Nanobody design against a bacterial PAS domain-containing protein

Target sequence: MNPALPSDFHSILLNSLKDAFVFVDTEHIIQYMNSAAVLRYKDGASLIGKSIFSCHNSTSKDMMIEIFDKMKSGLEEEIITDNKKHRIYMRAVRDQNGTLLGYYERFEPPVNR

Starting nanobody, numbered sequentially along the chain like the target: EVQLVESGGGLVQPGGSLRLSCAASGFTFSSYGMAWFRQAPGKEREGVSGILILLGSTYYADSVKGRFTISSDNAKNTVYLQMNSLRPEDTAVYYCARSSGFTISGLKPSKMAYWGKGTLVTVSS

Folding the sequences together gives this model.
Amino acid sequence: MNPALPSDFHSILLNSLKDAFVFVDTEHIIQYMNSAAVLRYKDGASLIGKSIFSCHNSTSKDMMIEIFDKMKSGLEEEIITDNKKHRIYMRAVRDQNGTLLGYYERFEPPVNR
Amino acid sequence: EVQLVESGGGLVQPGGSLRLSCAASGFTFSSYGMAWFRQAPGKEREGVSGILILLGSTYYADSVKGRFTISSDNAKNTVYLQMNSLRPEDTAVYYCARSSGFTISGLKPSKMAYWGKGTLVTVSS
């Protein structure tokens, strides 16, 4: 965290984004959801502290585990869902020394073709 | 090398308070989960409280909620456990631990990579 900024400013910024962001730790526990993410799920705020895999089917879970293993080896980002309604990316979150802290899911509008 | 050094244990009367400290070194302090565990004689080591420092996320065992508070001072690489309203059942050796990653899921001993030597807390008349 940048000590020159108020501690809540980063949350205000993330809550101003239109796209949903969900941060997940190294044991796949949801630790943060911006406002857009909370609104995408029934009782979204109650998901904090729970496994991200409660939000995915077994196929998605297996894919996310494989992607996370690759993140341990340096992978930065991978798509996990790309359909006509939305696109979802999984992106590694690292500290300034490169230590993997977890990943976020980012929800984008679908690509028009 | 990773080092965790606990301090602040001692003898205190029921209803009293103690503050434990864990000085950490040898790793990027804020990028791992930090936790307090305790072990009473003849009992298994149990999770007490945990913190994800970068997120400010804290976790407490049900038996200590409302009485214990975990916190950190990042400039000093130190984690604290403020223990209020102490009971005889809180008597134990208290251990500081660092998780294997940036998580504190379940406060499980098997998820901890490094341990301090412990500090004794005795709650007795």

All structures and effects described here were computed, and none was measured.

Variant 1. The CDR2 mutations L54Y, S57I and Y59G were together disfavored by the calculation. In the starting design, the first baseline, Leu54 had grazed target Leu101, while Ser57 and Tyr59 had lightly touched target Gln31. The variant had no reliable binding pose. Enlarging two side chains and removing a third may have reshaped the loop, but their effects could not be separated.

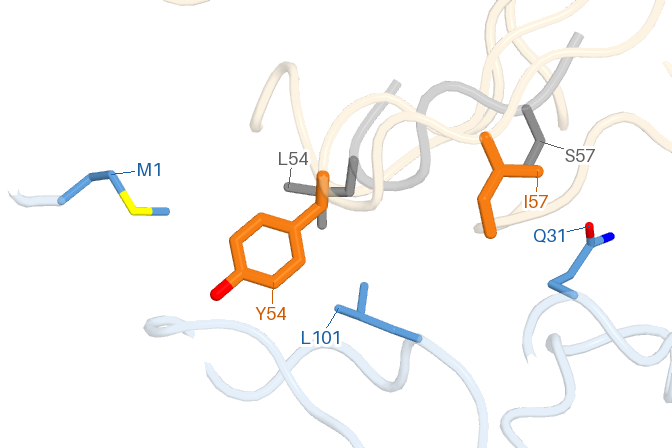
L54Y and S57I near target Met1, Gln31 and Leu101, with old side chains gray, new ones orange and target residues blue. Dashes in these pictures mark polar contacts in a single prediction; the description keeps to bonds found in a majority of the models.

Variant 2. With L52Y alone, predicted affinity fell sharply. Leu52 in CDR2 had made only slight contact with target Asp25 and Gln31, yet the model could not place the tyrosine variant with confidence. A long, rigid ring may not fit the space that leucine occupied.

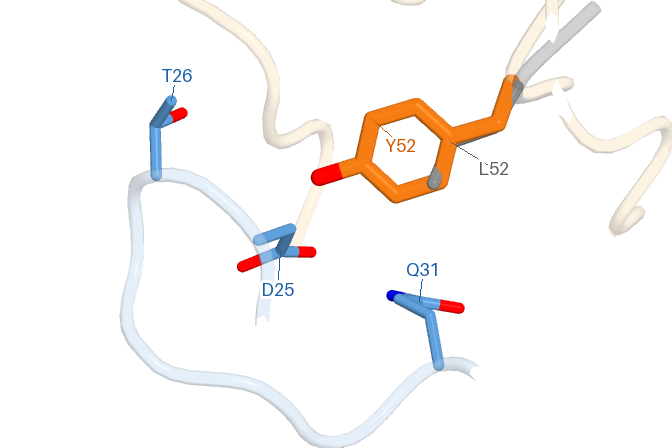
L52Y laid onto the earlier pose, beside target Asp25, Thr26 and Gln31.

Variant 3. The combination of L52F, L55V and T103R was predicted to be severely damaging. Leu52 had grazed target Asp25 and Gln31, and Leu55 had rested against Gln31. Thr103 in CDR3 had hydrogen-bonded to target Asp25 and packed against it and Glu27. Arginine might seem suited to those acids, but no dependable pose emerged, and any of the three mutations could have been responsible.

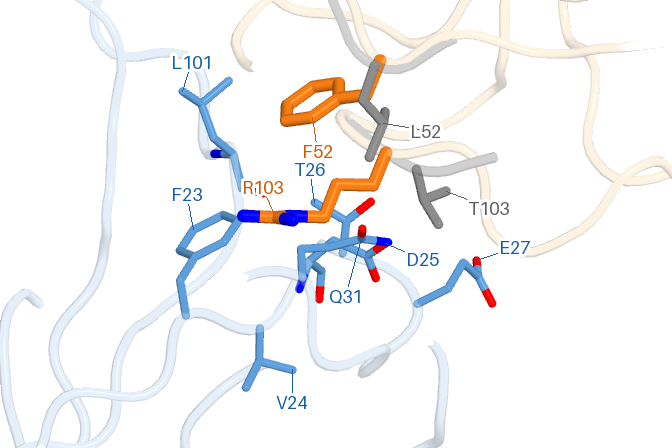
T103R and L52F laid onto the earlier pose, near target Phe23, Asp25, Glu27 and Gln31.

Variant 4. Pairing T28G with S31K in CDR1 was strongly disfavored by the calculation. Thr28 had formed a hydrogen bond to target Asn97, and Ser31 one to target Asp95. Both hydroxyls were removed, and the pose became uncertain. Lysine offered a charge complementary to Asp95, but may have been too long to replace a close serine contact.

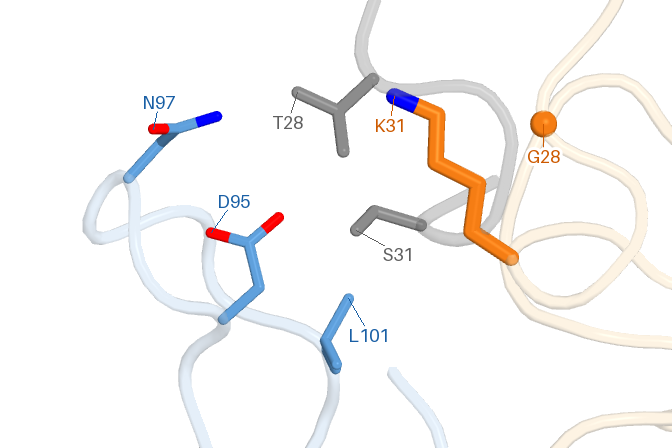
S31K and T28G near target Asp95, Asn97 and Leu101.

Variant 5. S105Y was inferior by the score. Ser105 in CDR3 had lain against target Glu27, and with tyrosine there the complex could not be modelled confidently. The ring was probably too bulky for this position next to the target loop.

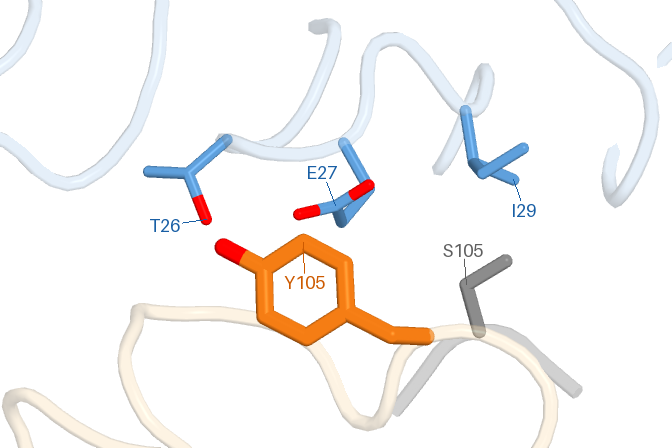
S105Y laid onto the earlier pose, near target Thr26, Glu27 and Ile29.

Variant 6. T103S was predicted to be advantageous and became the baseline. Like threonine, Ser103 hydrogen-bonded to target Asp25 and packed against Asp25 and Glu27. Its neighbor Phe102 gained a backbone-to-backbone hydrogen bond with target Thr26. Dropping the methyl group while keeping the hydroxyl may have let CDR3 settle more closely against the target.

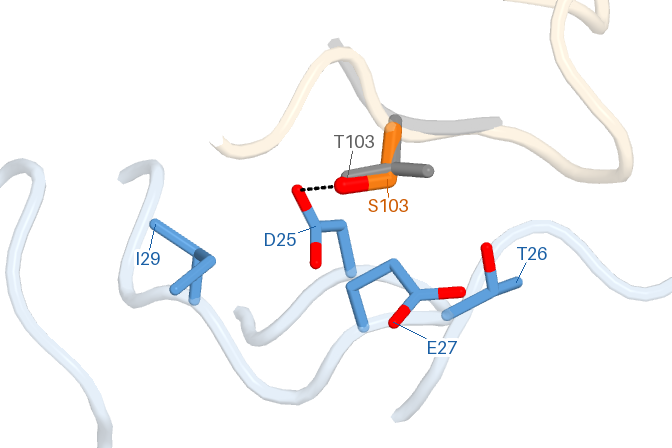
T103S beside target Asp25, Thr26, Glu27 and Ile29.

Variant 7. Predicted affinity fell steeply with S57G. Ser57 had only brushed target Gln31, so the loss of a reliable pose was hard to explain from contacts. Glycine allows more backbone freedom and may have loosened CDR2.

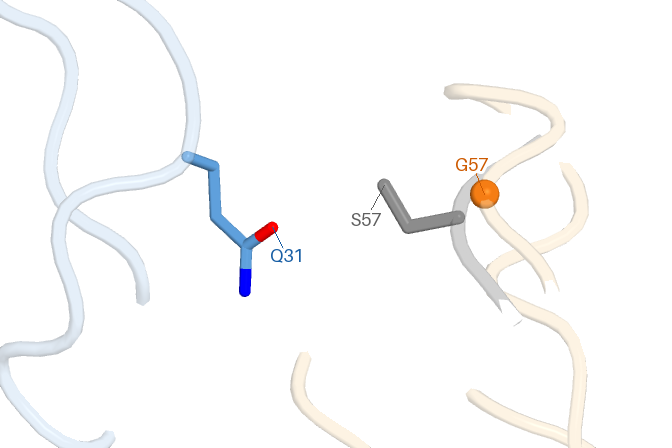
S57G near target Gln31.

Variant 8. L55F with G101V was far inferior by the score. Leu55 had packed against target Gln31, and Gly101 in CDR3 had just touched target Thr26. Both mutations added bulk, and no convincing pose remained. The ring could have crowded Gln31, or valine could have strained the backbone next to the binder's Phe102.

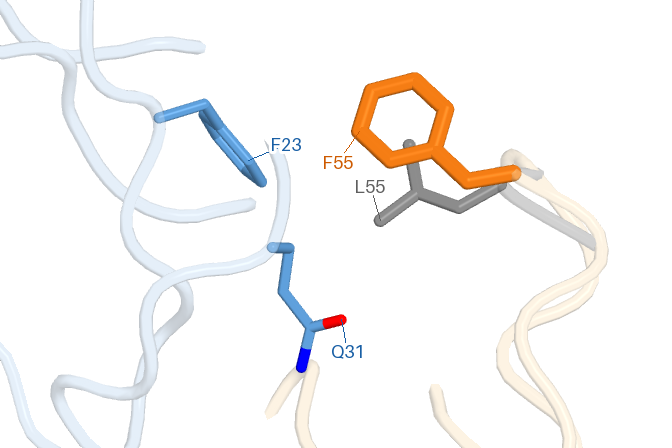
L55F laid onto the earlier pose, beside target Phe23 and Gln31.

Variant 9. L54I and S57T were predicted to be tolerated, with essentially no change, and were not carried forward. Ile54 grazed target Leu101 as leucine had, and Thr57 kept serine's light contact with target Gln31. Preserving a hydrophobic side chain at one position and a small hydroxyl at the other apparently maintained the fit without adding to it.

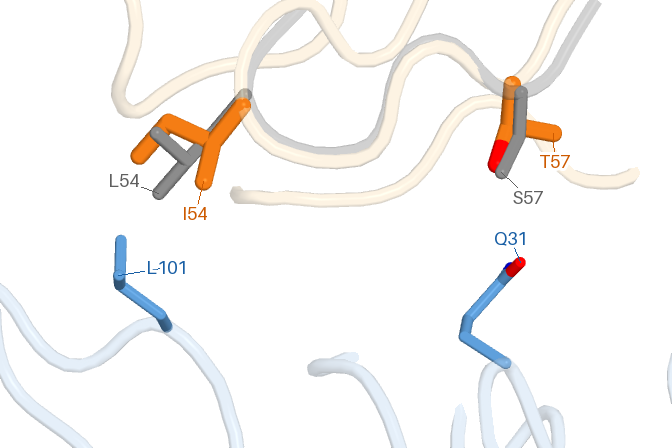
S57T and L54I near target Gln31 and Leu101.

Variant 10. The calculation favored S105G with K111V, and both CDR3 mutations entered the baseline. Ser105 had packed against target Glu27 and Ile29, whereas Gly105 only skimmed Glu27. Lys111 had packed against Glu27 and formed a salt bridge with it, and Val111 kept only the packing. The salt bridge was therefore dispensable in this combination, perhaps because exposed charge pairs gain little over contact with water. Smaller side chains may have accommodated Glu27 better, though neither mutation was tested alone.

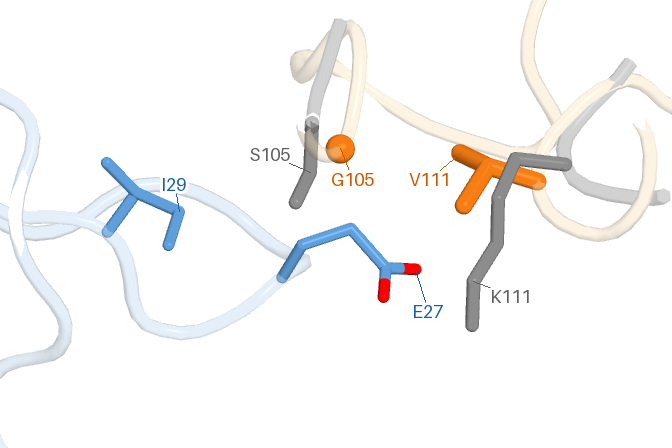
K111V and S105G beside target Glu27 and Ile29.

Variant 11. L55S was predicted to be highly damaging. Leu55 had lain against target Gln31, and the serine variant had no trustworthy pose. Although glutamine ends in a polar group, the useful contact here seemed to be nonpolar packing that serine was too short to supply.

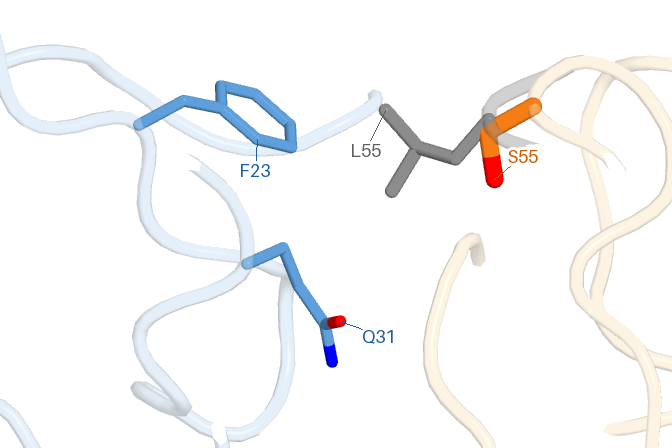
L55S laid onto the earlier pose, near target Phe23 and Gln31.

Variant 12. L52H lowered predicted affinity by a wide margin. In this baseline Leu52 packed against target Gln31, and histidine left the binding mode unresolved. Together with the tyrosine result, this suggested that the position suited a flexible aliphatic side chain better than a flat ring, even one able to form hydrogen bonds.

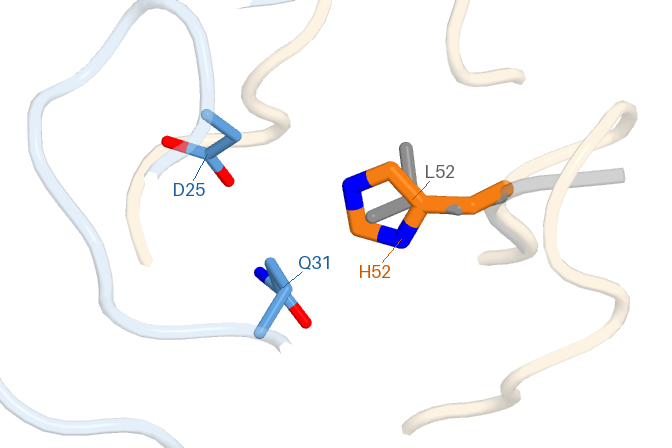
L52H laid onto the earlier pose, near target Asp25 and Gln31.

Variant 13. The calculation strongly disfavored L54G, S103T and V111K together. Leu54 had lightly touched target Leu101, Ser103 had hydrogen-bonded to target Asp25 and packed against Asp25 and Glu27, and Val111 had rested on Glu27. No reliable pose was found. Thr103 and Lys111 had both been compatible with the starting pose, which cast suspicion on the loss of the Leu54 side chain without isolating it.

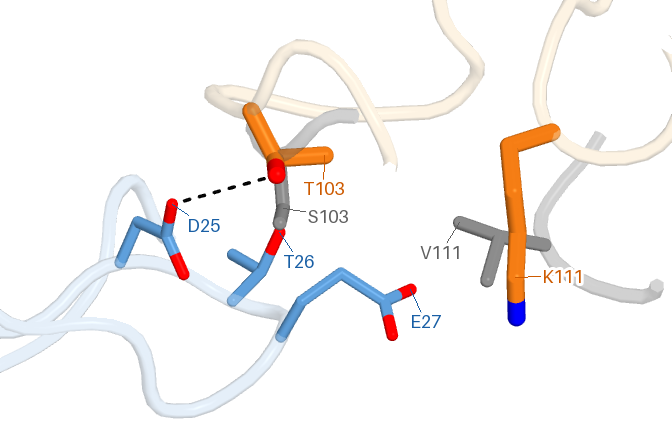
S103T and V111K near target Asp25, Thr26 and Glu27.

Variant 14. By the score, L55T was much inferior. Leucine's packing against target Gln31 again gave way to an uncertain pose. Threonine has one more methyl group than serine but is still short and polar, which strengthened the inference that this position needed leucine's reach and hydrophobic surface.

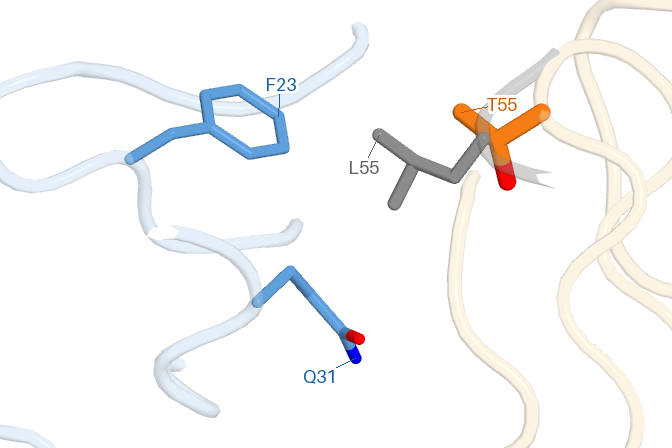
L55T near target Phe23 and Gln31.

Variant 15. T28I combined with F102W brought a large fall in predicted affinity. Thr28 by now only grazed target Asp95 and Asn97, while Phe102 packed against target Phe23 and Leu101 and hydrogen-bonded through its backbone to Thr26. The variant could not be placed confidently. An oversized tryptophan was the more plausible cause, although a contribution from Ile28 could not be excluded.

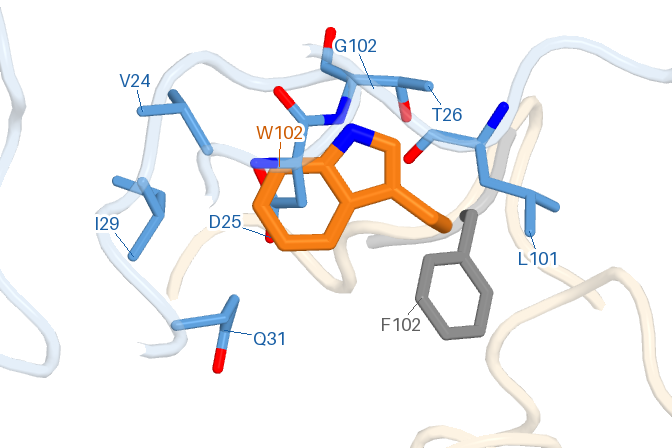
F102W laid onto the earlier pose, near target residues including Asp25, Thr26, Gln31 and Leu101.

Variant 16. Predicted affinity rose with F29I in CDR1 plus S99A and M112Y in CDR3, and all three joined the baseline. None of these positions made steady contact with the target before or after, and the binder's Tyr59 lost a hydrogen bond to target Gln31. The contacts thus did not explain the gain. Altered support for the loops within the nanobody was one possibility.

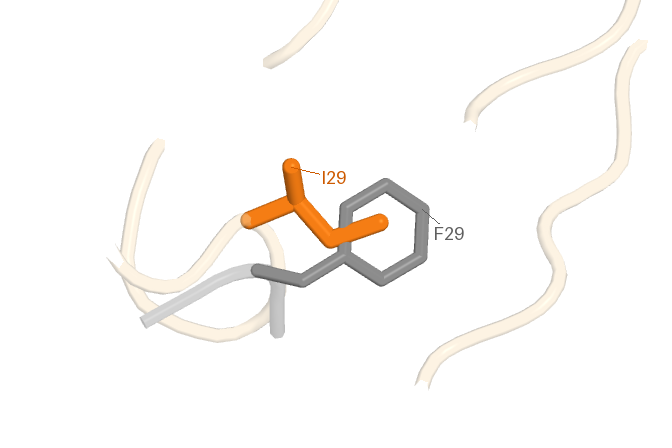
F29I, with no target residue close enough to be drawn.

Variant 17. S103Y was heavily disfavored by the calculation. Ser103 had fitted against target Asp25 and Glu27, hydrogen-bonding to Asp25, and the tyrosine variant lacked a credible pose. Tyrosine carries its hydroxyl much farther from the backbone, so it probably could neither make the same bond nor fit the space.

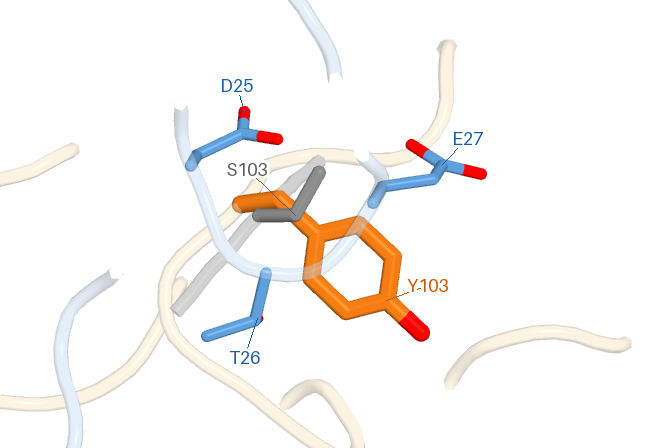
S103Y beside target Asp25, Thr26 and Glu27.

Variant 18. F102L was predicted to be very damaging. Phe102 had packed against target Phe23 and Leu101 while its backbone bonded to Thr26, and leucine did not sustain a confident pose. Hydrophobicity alone was evidently not enough. The flat phenyl ring may have both covered this patch and positioned the backbone for hydrogen bonding.

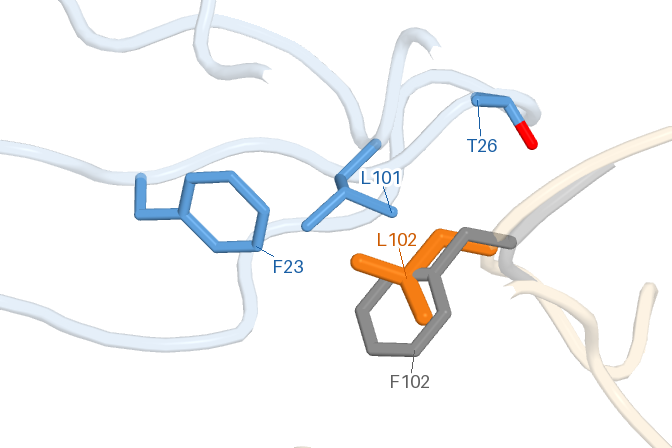
F102L laid onto the earlier pose, near target Phe23, Thr26 and Leu101.

The best design was variant 16, which carried F29I, S99A, T103S, S105G, K111V and M112Y. The calculation placed it far above the starting design, although confidence in its modelled interface was only moderate.

Final sequence: EVQLVESGGGLVQPGGSLRLSCAASGFTISSYGMAWFRQAPGKEREGVSGILILLGSTYYADSVKGRFTISSDNAKNTVYLQMNSLRPEDTAVYYCARASGFSIGGLKPSVYAYWGKGTLVTVSS

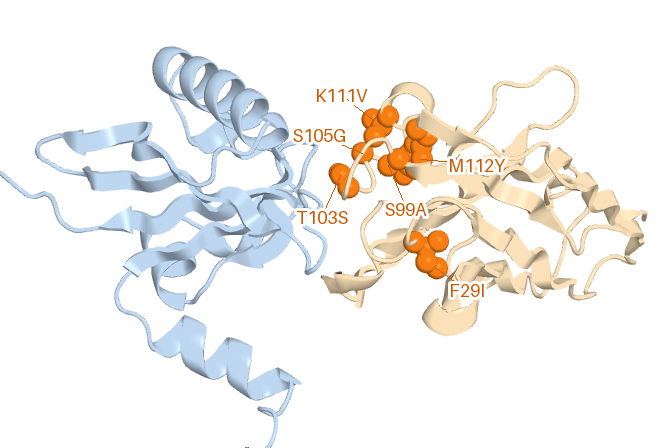
The final complex, with the target pale blue, the binder pale orange and side chains that differ from the start shown as orange spheres.

On this target, the predictions favored a close fit by CDR3. Binder position 102 did best with phenylalanine, covering the strand residues Phe23 and Leu101 of the target and bonding through its backbone to Thr26 in the adjoining loop. Position 103 did best with serine, a small hydrogen-bond donor to target Asp25. Gly105 and Val111 were favored as a pair beside target Glu27, with no need for a salt bridge. Ile29, Ala99 and Tyr112 of the binder helped as a group without steady target contact.

In CDR2, the predictions favored leucine at 55 against target Phe23 and Gln31, leucine at 52, an aliphatic side chain at 54 against target Leu101, and serine or threonine at 57. In CDR1, Ser31 supplied a hydrogen bond to target Asp95, though it was never varied alone. The clearest changes to avoid, each disfavored on its own, were tyrosine or histidine at 52, short polar residues at 55, glycine at 57, leucine at 102, and tyrosine at 103 or 105.